Minibinder design against a bacterial TRASH domain protein

Target sequence: MAEAKSVRQVEASKVCMVNDTVFDRDQIAVEVGGKTYYGCCPMCKDRLNQDASIRKATDPISGAEVDKAAAIIGADESGKVYYFETEENLHKHMGH

Starting binder sequence: DLAGMRELFRSEDGKFALYIYADRKRAMMKVRDGKEPYENSASARPMLAMLERNRDFIRELGGLSEAEADELIEKFKEVVAQ

Predicted starting complex, target first:
């Protein structure tokens, strides 16, 4: 059983939005419809361009759909990222 | 490779490799998917967790067989545990 883990806010440019993981280096910027997404490789770039569902996530606090390009992003100790509508929701996840 | 990194795993077709730094605290993943290689790095435990969480994606990205993915994860677990 994994221990409860807090999240810390991370920059979107360090996140691969296809595998939802934060890394130690800048990811590839992918422009889609005037919005900027990030991916780790050409396969990720192609998927971000072609699949609208990969550009969306669910805020774990509110249950609302969030565009990953506009999300507030937090990462847990395992490097998994979560996408929040608001900084307030990220802080609720960190504190509770 | 350079600066105290060593290769922990390489796929049979050479498309995917994982390197570990000498201190075993950081890891680097390199993938040759076309014209130029891609590199990504993270702390070793988060990198292992990412591979376990995204096994199917990594298999697709690196062209790994089921057995190669098992070997990669097991070798990485051994090193991280030291």
């Amino acid at each position: 059983m994994a221990e409860a883990k807090s999240v810390r806010q991370v920059e979107a440019s360090k996140v691969c939005m296809v595998n939802d993981t934060v890394f130690d280096r800048d990811q590839i910027a992918v422009e889609v419809g005037g919005k900027t997404y990030y991916g780790c490789c050409p396969m990720c770039k192609d998927r971000l361009n072609q699949d609208a569902s990969i550009r969306k996530a669910t805020d774990p606090i509110s249950g609302a759909e969030v565009d990953k390009a506009a999300a507030i992003i937090g990462a847990d100790e395992s490097g998994k990222v979560y996408y929040f509508e608001t900084e307030e929701n990220l802080h609720k996840h960190m504190g509770h | 490779d350079l600066a105290g990194m060593r290769e922990l795993f390489r796929s049979e077709d050479g498309k995917f490799a994982l390197y570990i730094y000498a201190d075993r605290k950081r890891a680097m993943m390199k993938v040759r998917d076309g014209k130029e290689p891609y590199e990504n790095s993270a702390s070793a435990r988060p990198m292992l967790a990412m591979l376990e969480r995204n096994r199917d994606f990594i298999r697709e990205l690196g062209g790994l067989s089921e057995a190669e993915a098992d070997e990669l994860i097991e070798k990485f677990k051994e090193v991280v545990a030291q």

The target is a bacterial protein containing a TRASH transcription regulator C-terminal domain. The site takes in the stretch from Val18 to Ile28, the segment from Cys40 to Arg47, and the turn from Glu77 to Lys80. The 82-residue starting binder lays its fourth strand alongside target Asp24 and Arg25, while its first helix faces target Thr21 and Ser78 and its second covers target Met43. All structures and binding changes here are computed by a model rather than measured.

Every substitution is in the binder, and each variant is compared with its parent, the best design up to that point.

1. Changing asparagine 40 to alanine reduces predicted binding. In the binder's fourth strand, Asn40 rests against target Phe23 and hydrogen bonds to target Gln27, whereas alanine makes no lasting contact. A methyl group probably lacks both the reach and the polarity for this spot. The starting design remains the parent.

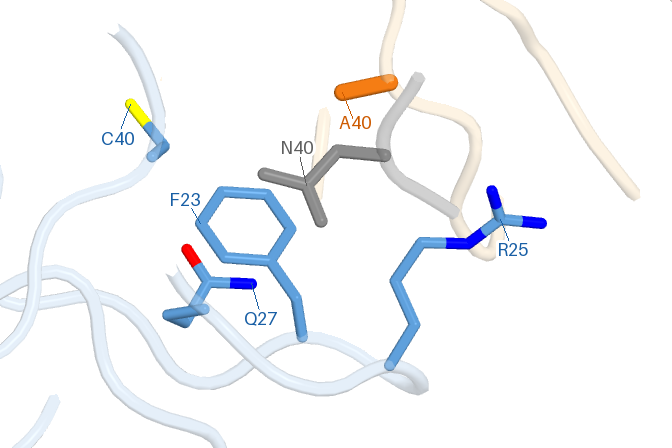
Asparagine 40 to alanine near target Phe23, Arg25, Gln27 and Cys40, with the old side chain gray, the new one orange and target residues blue. These views use one predicted model apiece and draw its polar contacts as dashes; the text follows the consensus of the predictions, so the two can differ.

2. Aspartate 33 to glutamine, glutamate 39 to aspartate, methionine 50 to leucine and phenylalanine 57 to alanine together reduce predicted binding sharply. The model cannot place this variant reliably. In the parent, Phe57 in the second helix covers target Val18, Cys40, Met43 and Cys44, so removing its ring is a plausible cause. However, Glu39's salt bridge to target Arg25 and Met50's packing are also at stake, and Asp33 lies at the rim. None is kept.

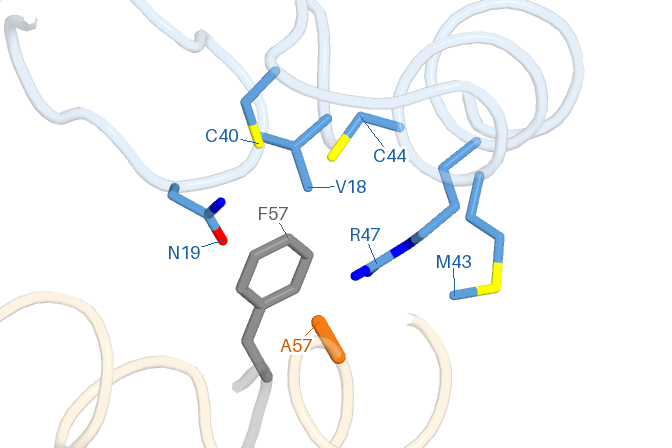
Phenylalanine 57 to alanine, with target Val18, Cys40, Met43 and Cys44.

3. With asparagine 54 to methionine and phenylalanine 57 to tyrosine, predicted binding is reduced, and no dependable complex emerges. Loop residue Asn54 lies against target Asn19 in the parent. Methionine removes its amide, while tyrosine brings a hydroxyl to a largely nonpolar patch. Either could be responsible, and both are dropped.

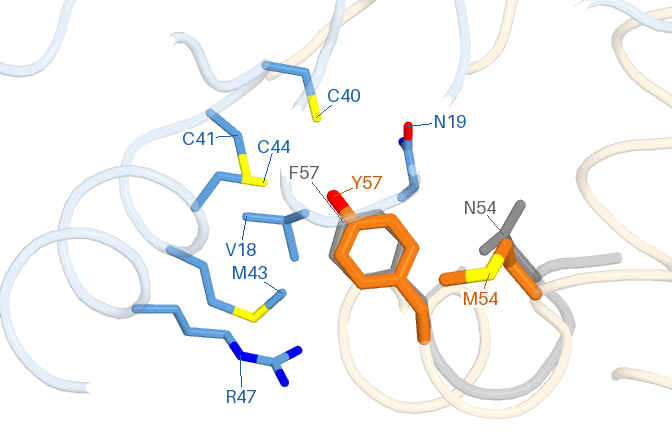
Phenylalanine 57 to tyrosine and asparagine 54 to methionine, with target Val18, Asn19, Met43 and Cys44.

4. Methionine 50 to isoleucine lowers predicted binding and leaves the binder's position uncertain. Met50 extends from the first helix onto target Thr21 and Phe23. Isoleucine is also hydrophobic, but its shorter, branched shape may follow that surface less well. Methionine stays.

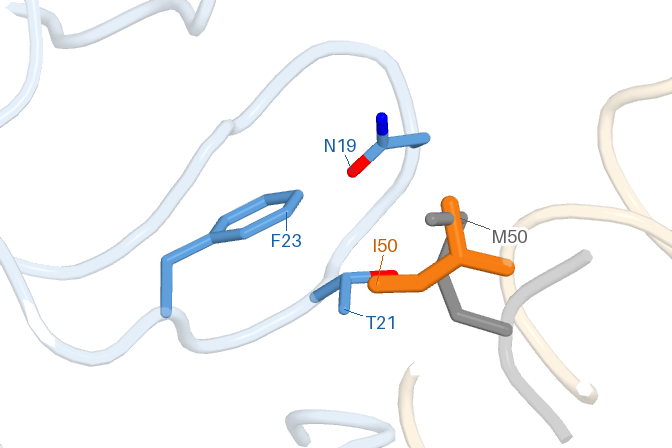
Methionine 50 to isoleucine, with target Asn19, Thr21 and Phe23.

5. Alanine 42 to isoleucine greatly improves predicted binding. Ala42, in the fourth strand, only grazes target Asp24, but isoleucine reaches the ring of target Phe23. It probably fills a gap with a nonpolar group well suited to a strand. The surroundings also shift: binder Val31 meets target Cys41, Asp33 meets target Pro42, and Asn40 hydrogen bonds to the backbone of target Cys40. Binder Met50 leaves target Phe23, and Tyr38 and Leu61 leave target Cys41. This variant becomes the parent.

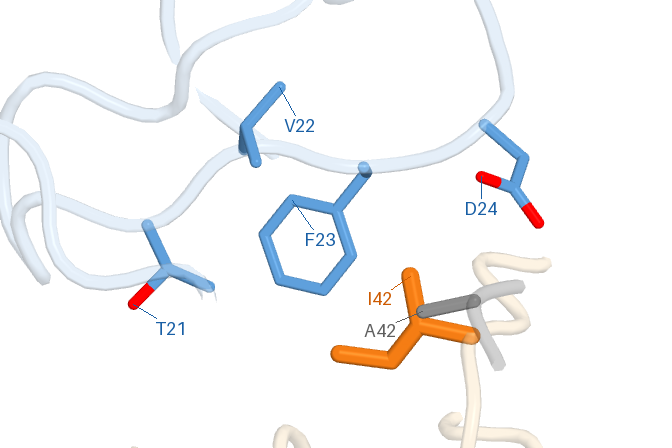
Alanine 42 to isoleucine, with target Thr21, Val22, Phe23 and Asp24.

6. Isoleucine 42 to tyrosine strongly reduces predicted binding. Tyrosine still touches target Phe23 and extends to target Arg25. Binder Tyr38 shifts from target Ile28 toward Cys40 and Cys41, while binder Val31 and Asp33 lose their contacts. The ring may be too bulky for the space isoleucine fills, so Ile42 stays.

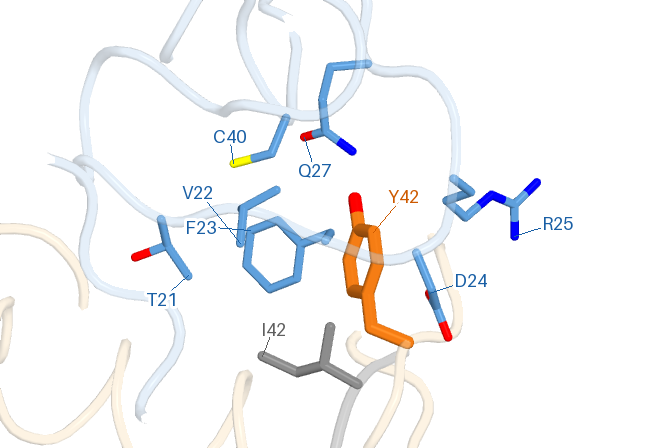
Isoleucine 42 to tyrosine, with target Phe23, Asp24 and Arg25.

7. Pairing asparagine 40 to methionine with glutamate 60 to isoleucine causes a large reduction in predicted binding. No reliable arrangement is found. In this parent, Asn40 hydrogen bonds to target Gln27 and the Cys40 backbone, and Glu60 in the second helix forms a salt bridge with target Arg47. Nonpolar side chains can supply neither interaction, though the separate costs are unknown. The pair is discarded.

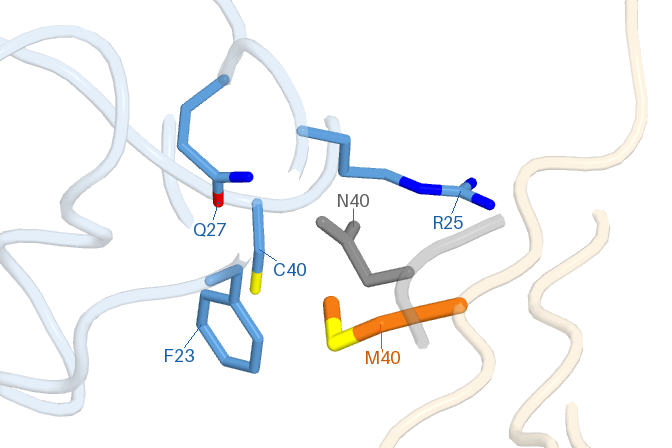
Asparagine 40 to methionine, with target Phe23, Arg25, Gln27 and Cys40.

8. After aspartate 33 to tyrosine and asparagine 54 to histidine, predicted binding is much reduced. Tyr33, in the third strand, keeps aspartate's contact with target Pro42 and adds Met43. Histidine preserves the hydrogen bond to the backbone of target Asn19, and binder Phe57 shifts from target Cys41 toward Asn19. These contacts do not explain the drop, and the parent stands.

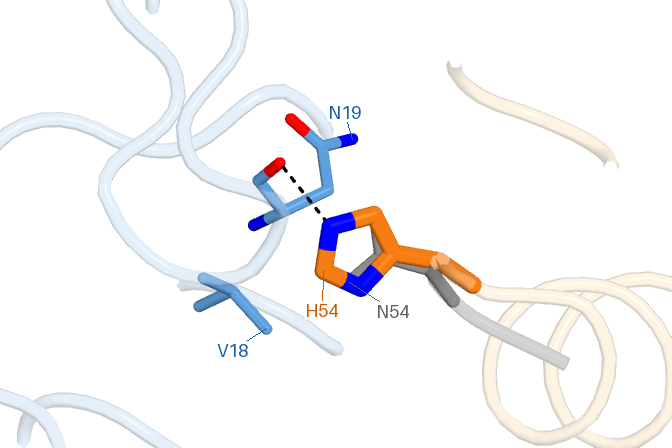
Asparagine 54 to histidine, with target Val18 and Asn19.

9. Alanine 17 to serine plus methionine 50 to phenylalanine reduces predicted binding. Position 17 has no stable contact with the target in either form. Phe50 retains methionine's packing on target Asn19 and Thr21 and adds Phe23, but binder Asn54 loses its hydrogen bond and Phe57 leaves target Cys41. The rigid ring may displace its neighbours, although an effect of the serine cannot be excluded. Neither is retained.

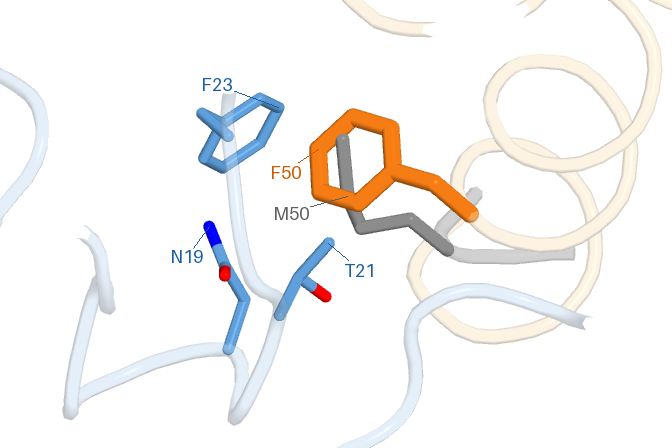
Methionine 50 to phenylalanine, with target Asn19, Thr21 and Phe23.

10. Arginine 32 to lysine with leucine 61 to arginine reduces predicted binding heavily, and the model settles on no clear complex. Arg32 does not engage the target, whereas Leu61 in the second helix lies on target Met43. A charge on that nonpolar surface is the likelier problem, though it is not tested alone. Both are rejected.

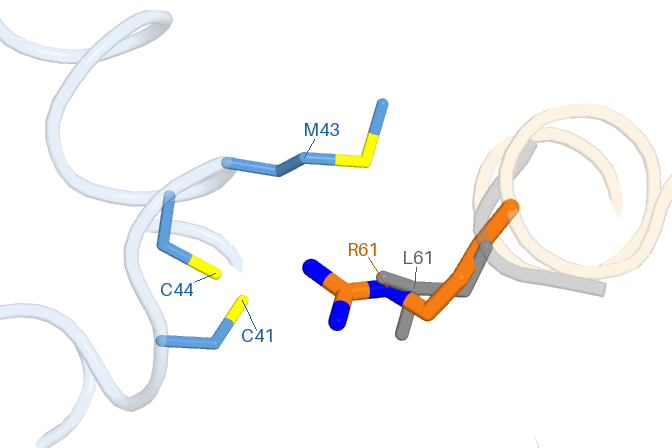
Leucine 61 to arginine, with target Cys41, Met43 and Cys44.

11. Leucine 61 to isoleucine gives reduced predicted binding. Both side chains touch target Met43, so the contacts offer no explanation. Branching next to the backbone may suit the helix or the local fit less well. Leucine stays.

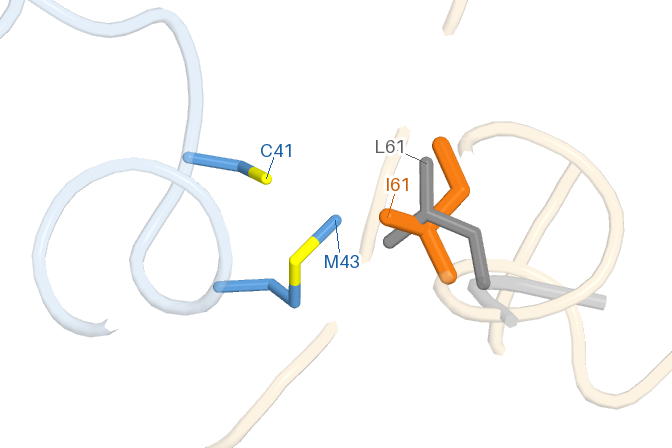
Leucine 61 to isoleucine, with target Cys41 and Met43.

12. Aspartate 1 to serine and proline 46 to asparagine improve predicted binding. Position 1 makes no lasting target contact before or after. In the first helix, Asn46 keeps proline's contact with target Ser78 and adds a hydrogen bond to the backbone of target Glu77. That bond, which proline cannot donate, is a plausible source of the gain, but the substitutions are not separated. Both enter the new parent.

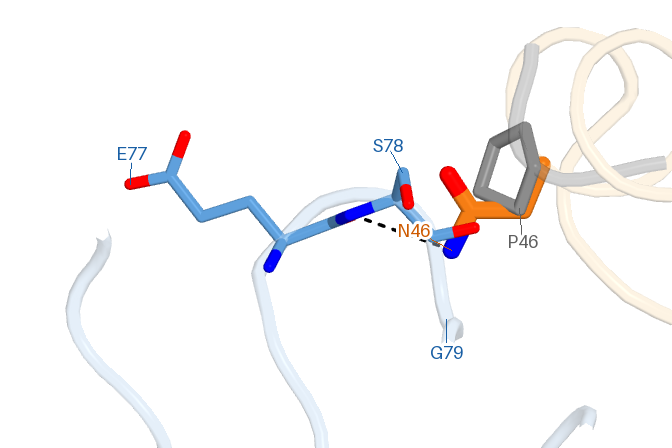
Proline 46 to asparagine, with target Glu77, Ser78 and Gly79.

13. Combining tyrosine 38 to phenylalanine with arginine 53 to lysine leaves predicted binding far lower. In the fourth strand, Phe38 stays on target Ile28 but trades Pro42 for Arg25, Gln27 and Cys40. In the first helix, Arg53 hydrogen bonds to target Thr21 and Ser78 and lies against Lys80, and lysine holds none of these. Arginine's broad guanidinium group may matter more than charge alone, though the ring's shift could contribute. The parent is retained.

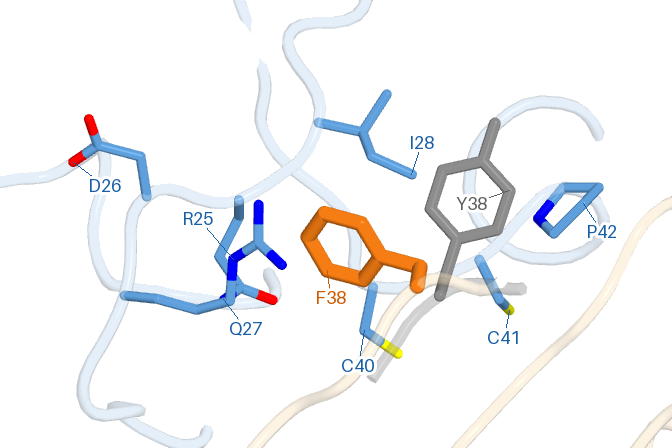
Tyrosine 38 to phenylalanine, with target Arg25, Gln27, Ile28, Cys40 and Pro42.

14. With alanine 3 to glutamate and glutamate 39 to proline, predicted binding is essentially unchanged. Position 3 does not engage the target. In this parent, Glu39 holds target Arg25 by a backbone hydrogen bond, which proline preserves, suggesting that the acidic side chain is dispensable. Binder Met29 loses contact with target Cys40. The variant is not carried forward.

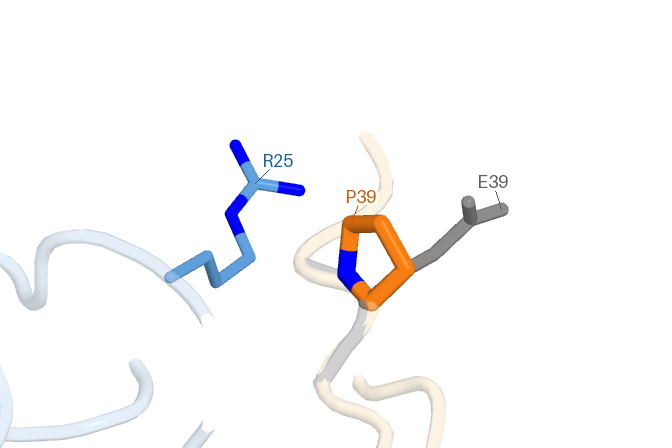
Glutamate 39 to proline, with target Arg25.

15. Lysine 30 to arginine, proline 37 to valine, glutamate 39 to proline and phenylalanine 76 to methionine together improve predicted binding. Of these, only Pro39 steadily touches the target, keeping the backbone hydrogen bond to Arg25 and now packing against it. Binder Tyr38 regains target Cys41, while Met29 leaves target Cys40. Since Pro39 brings no gain in variant 14, the others may help indirectly, but none can be singled out. All four pass into the parent.

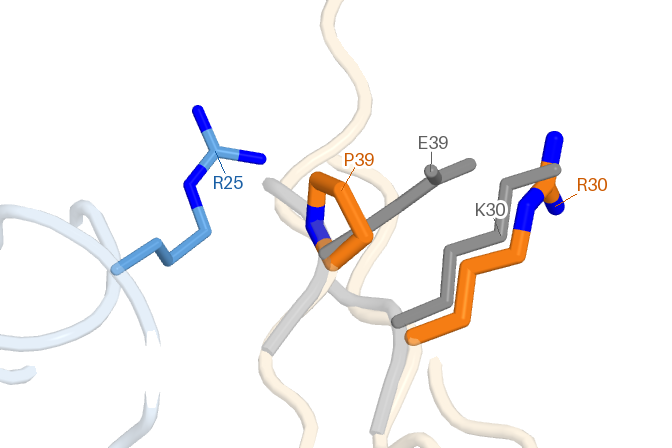
Glutamate 39 to proline and lysine 30 to arginine, with target Arg25.

16. Methionine 5 to lysine, asparagine 46 to lysine, methionine 50 to phenylalanine and arginine 53 to leucine reduce predicted binding severely. The binder can no longer be positioned with confidence. Met5 makes no stable target contact, but the others form the first helix's binding face, with hydrogen bonds from Asn46 to target Glu77 and from Arg53 to target Thr21 and Ser78. Disturbing that whole face probably accounts for the loss, and nothing is kept.

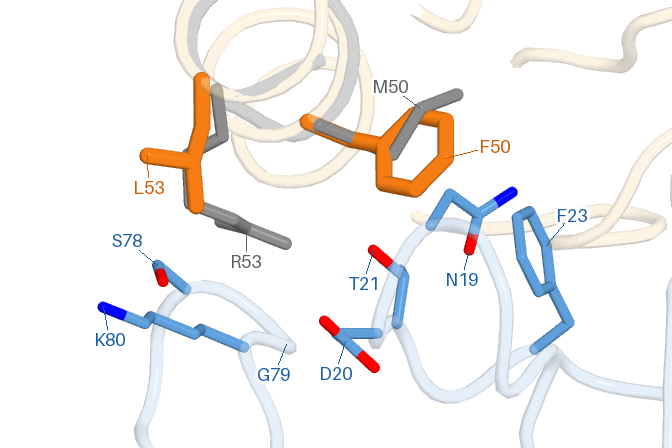
Methionine 50 to phenylalanine and arginine 53 to leucine, laid onto the parent's pose, with target Asn19, Thr21, Phe23, Ser78 and Lys80.

17. Isoleucine 42 to tyrosine, now on the current parent, greatly reduces predicted binding. The ring keeps target Phe23 and this time reaches Val22 and Gly79. As in variant 6, touching more of the target does not help, which points to shape as the deciding factor. Isoleucine remains.

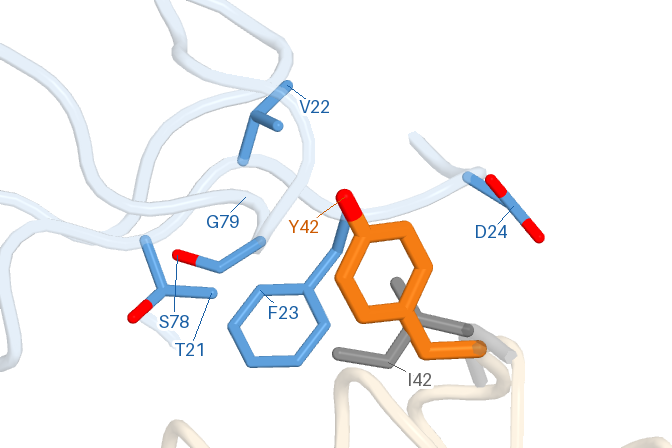
Isoleucine 42 to tyrosine, with target Val22, Phe23 and Gly79.

18. Lysine 15 to glycine, isoleucine 42 to methionine, serine 65 to threonine and valine 80 to isoleucine leave predicted binding markedly reduced. Only position 42 contacts the target, where methionine keeps Phe23 and adds Thr21. A flexible chain may fill this space less snugly than isoleucine, but the other substitutions could affect the binder's fold. The set is dropped.

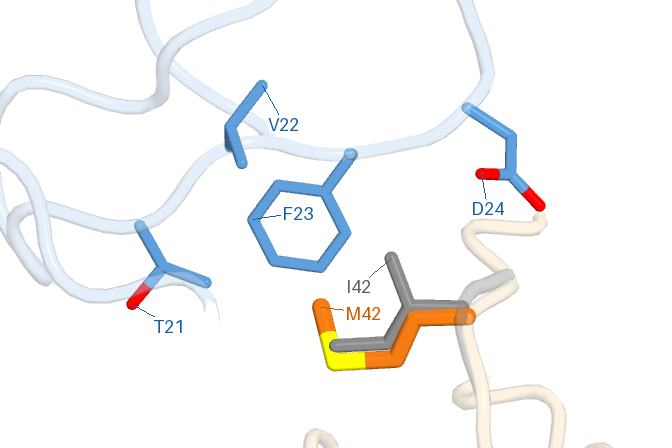
Isoleucine 42 to methionine, with target Thr21 and Phe23.

19. Asparagine 54 to leucine brings a steep reduction in predicted binding. Leucine lies against target Asn19 and Thr21 but loses asparagine's hydrogen bond to the Asn19 backbone, and binder Arg53 loses its bond to target Ser78. A small polar side chain seems to suit this loop and support its neighbour. Asn54 stays.

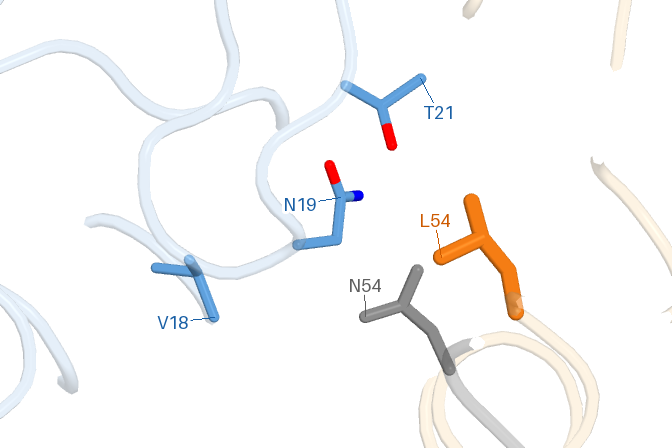
Asparagine 54 to leucine, with target Val18, Asn19 and Thr21.

The best design overall is variant 15, which carries Ser1, Arg30, Val37, Pro39, Ile42, Asn46 and Met76. Its predicted binding is much improved over the start, and its modelled interface is confident.

Final binder sequence: SLAGMRELFRSEDGKFALYIYADRKRAMMRVRDGKEVYPNSISARNMLAMLERNRDFIRELGGLSEAEADELIEKMKEVVAQ

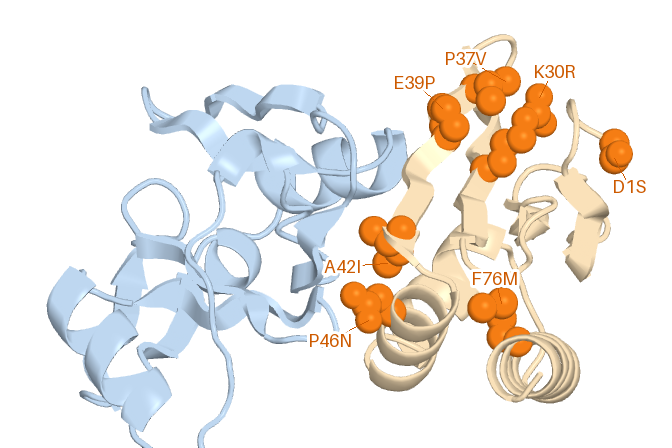
The final complex, with the target pale blue, the binder pale orange and side chains that differ from the start as orange spheres.

For this target, the predictions favor a binder strand that pairs through its backbone with target Asp24 and Arg25, at binder positions 41 and 39. Along that strand they favor an amide at 40 for target Gln27 and the Cys40 backbone, and a compact, branched hydrophobic residue at 42 for target Phe23, the clearest single gain. The favored nonpolar surface also includes binder Met50 on target Thr21, with Phe57 and Leu61 around target Met43.

The best-predicted design borders this packing with polar links: binder Asn46 to target Glu77, Arg53 to Thr21 and Ser78, Asn54 to Asn19, Arg26 to Asp24 and Glu60 to Arg47. The predictions argue against tyrosine at 42, alanine at 40, isoleucine at 50 or 61, and leucine at 54. Less certainly, because they appear only in combinations, they also disfavor replacing Arg53 or Phe57, a ring at 50 and a charge at 61.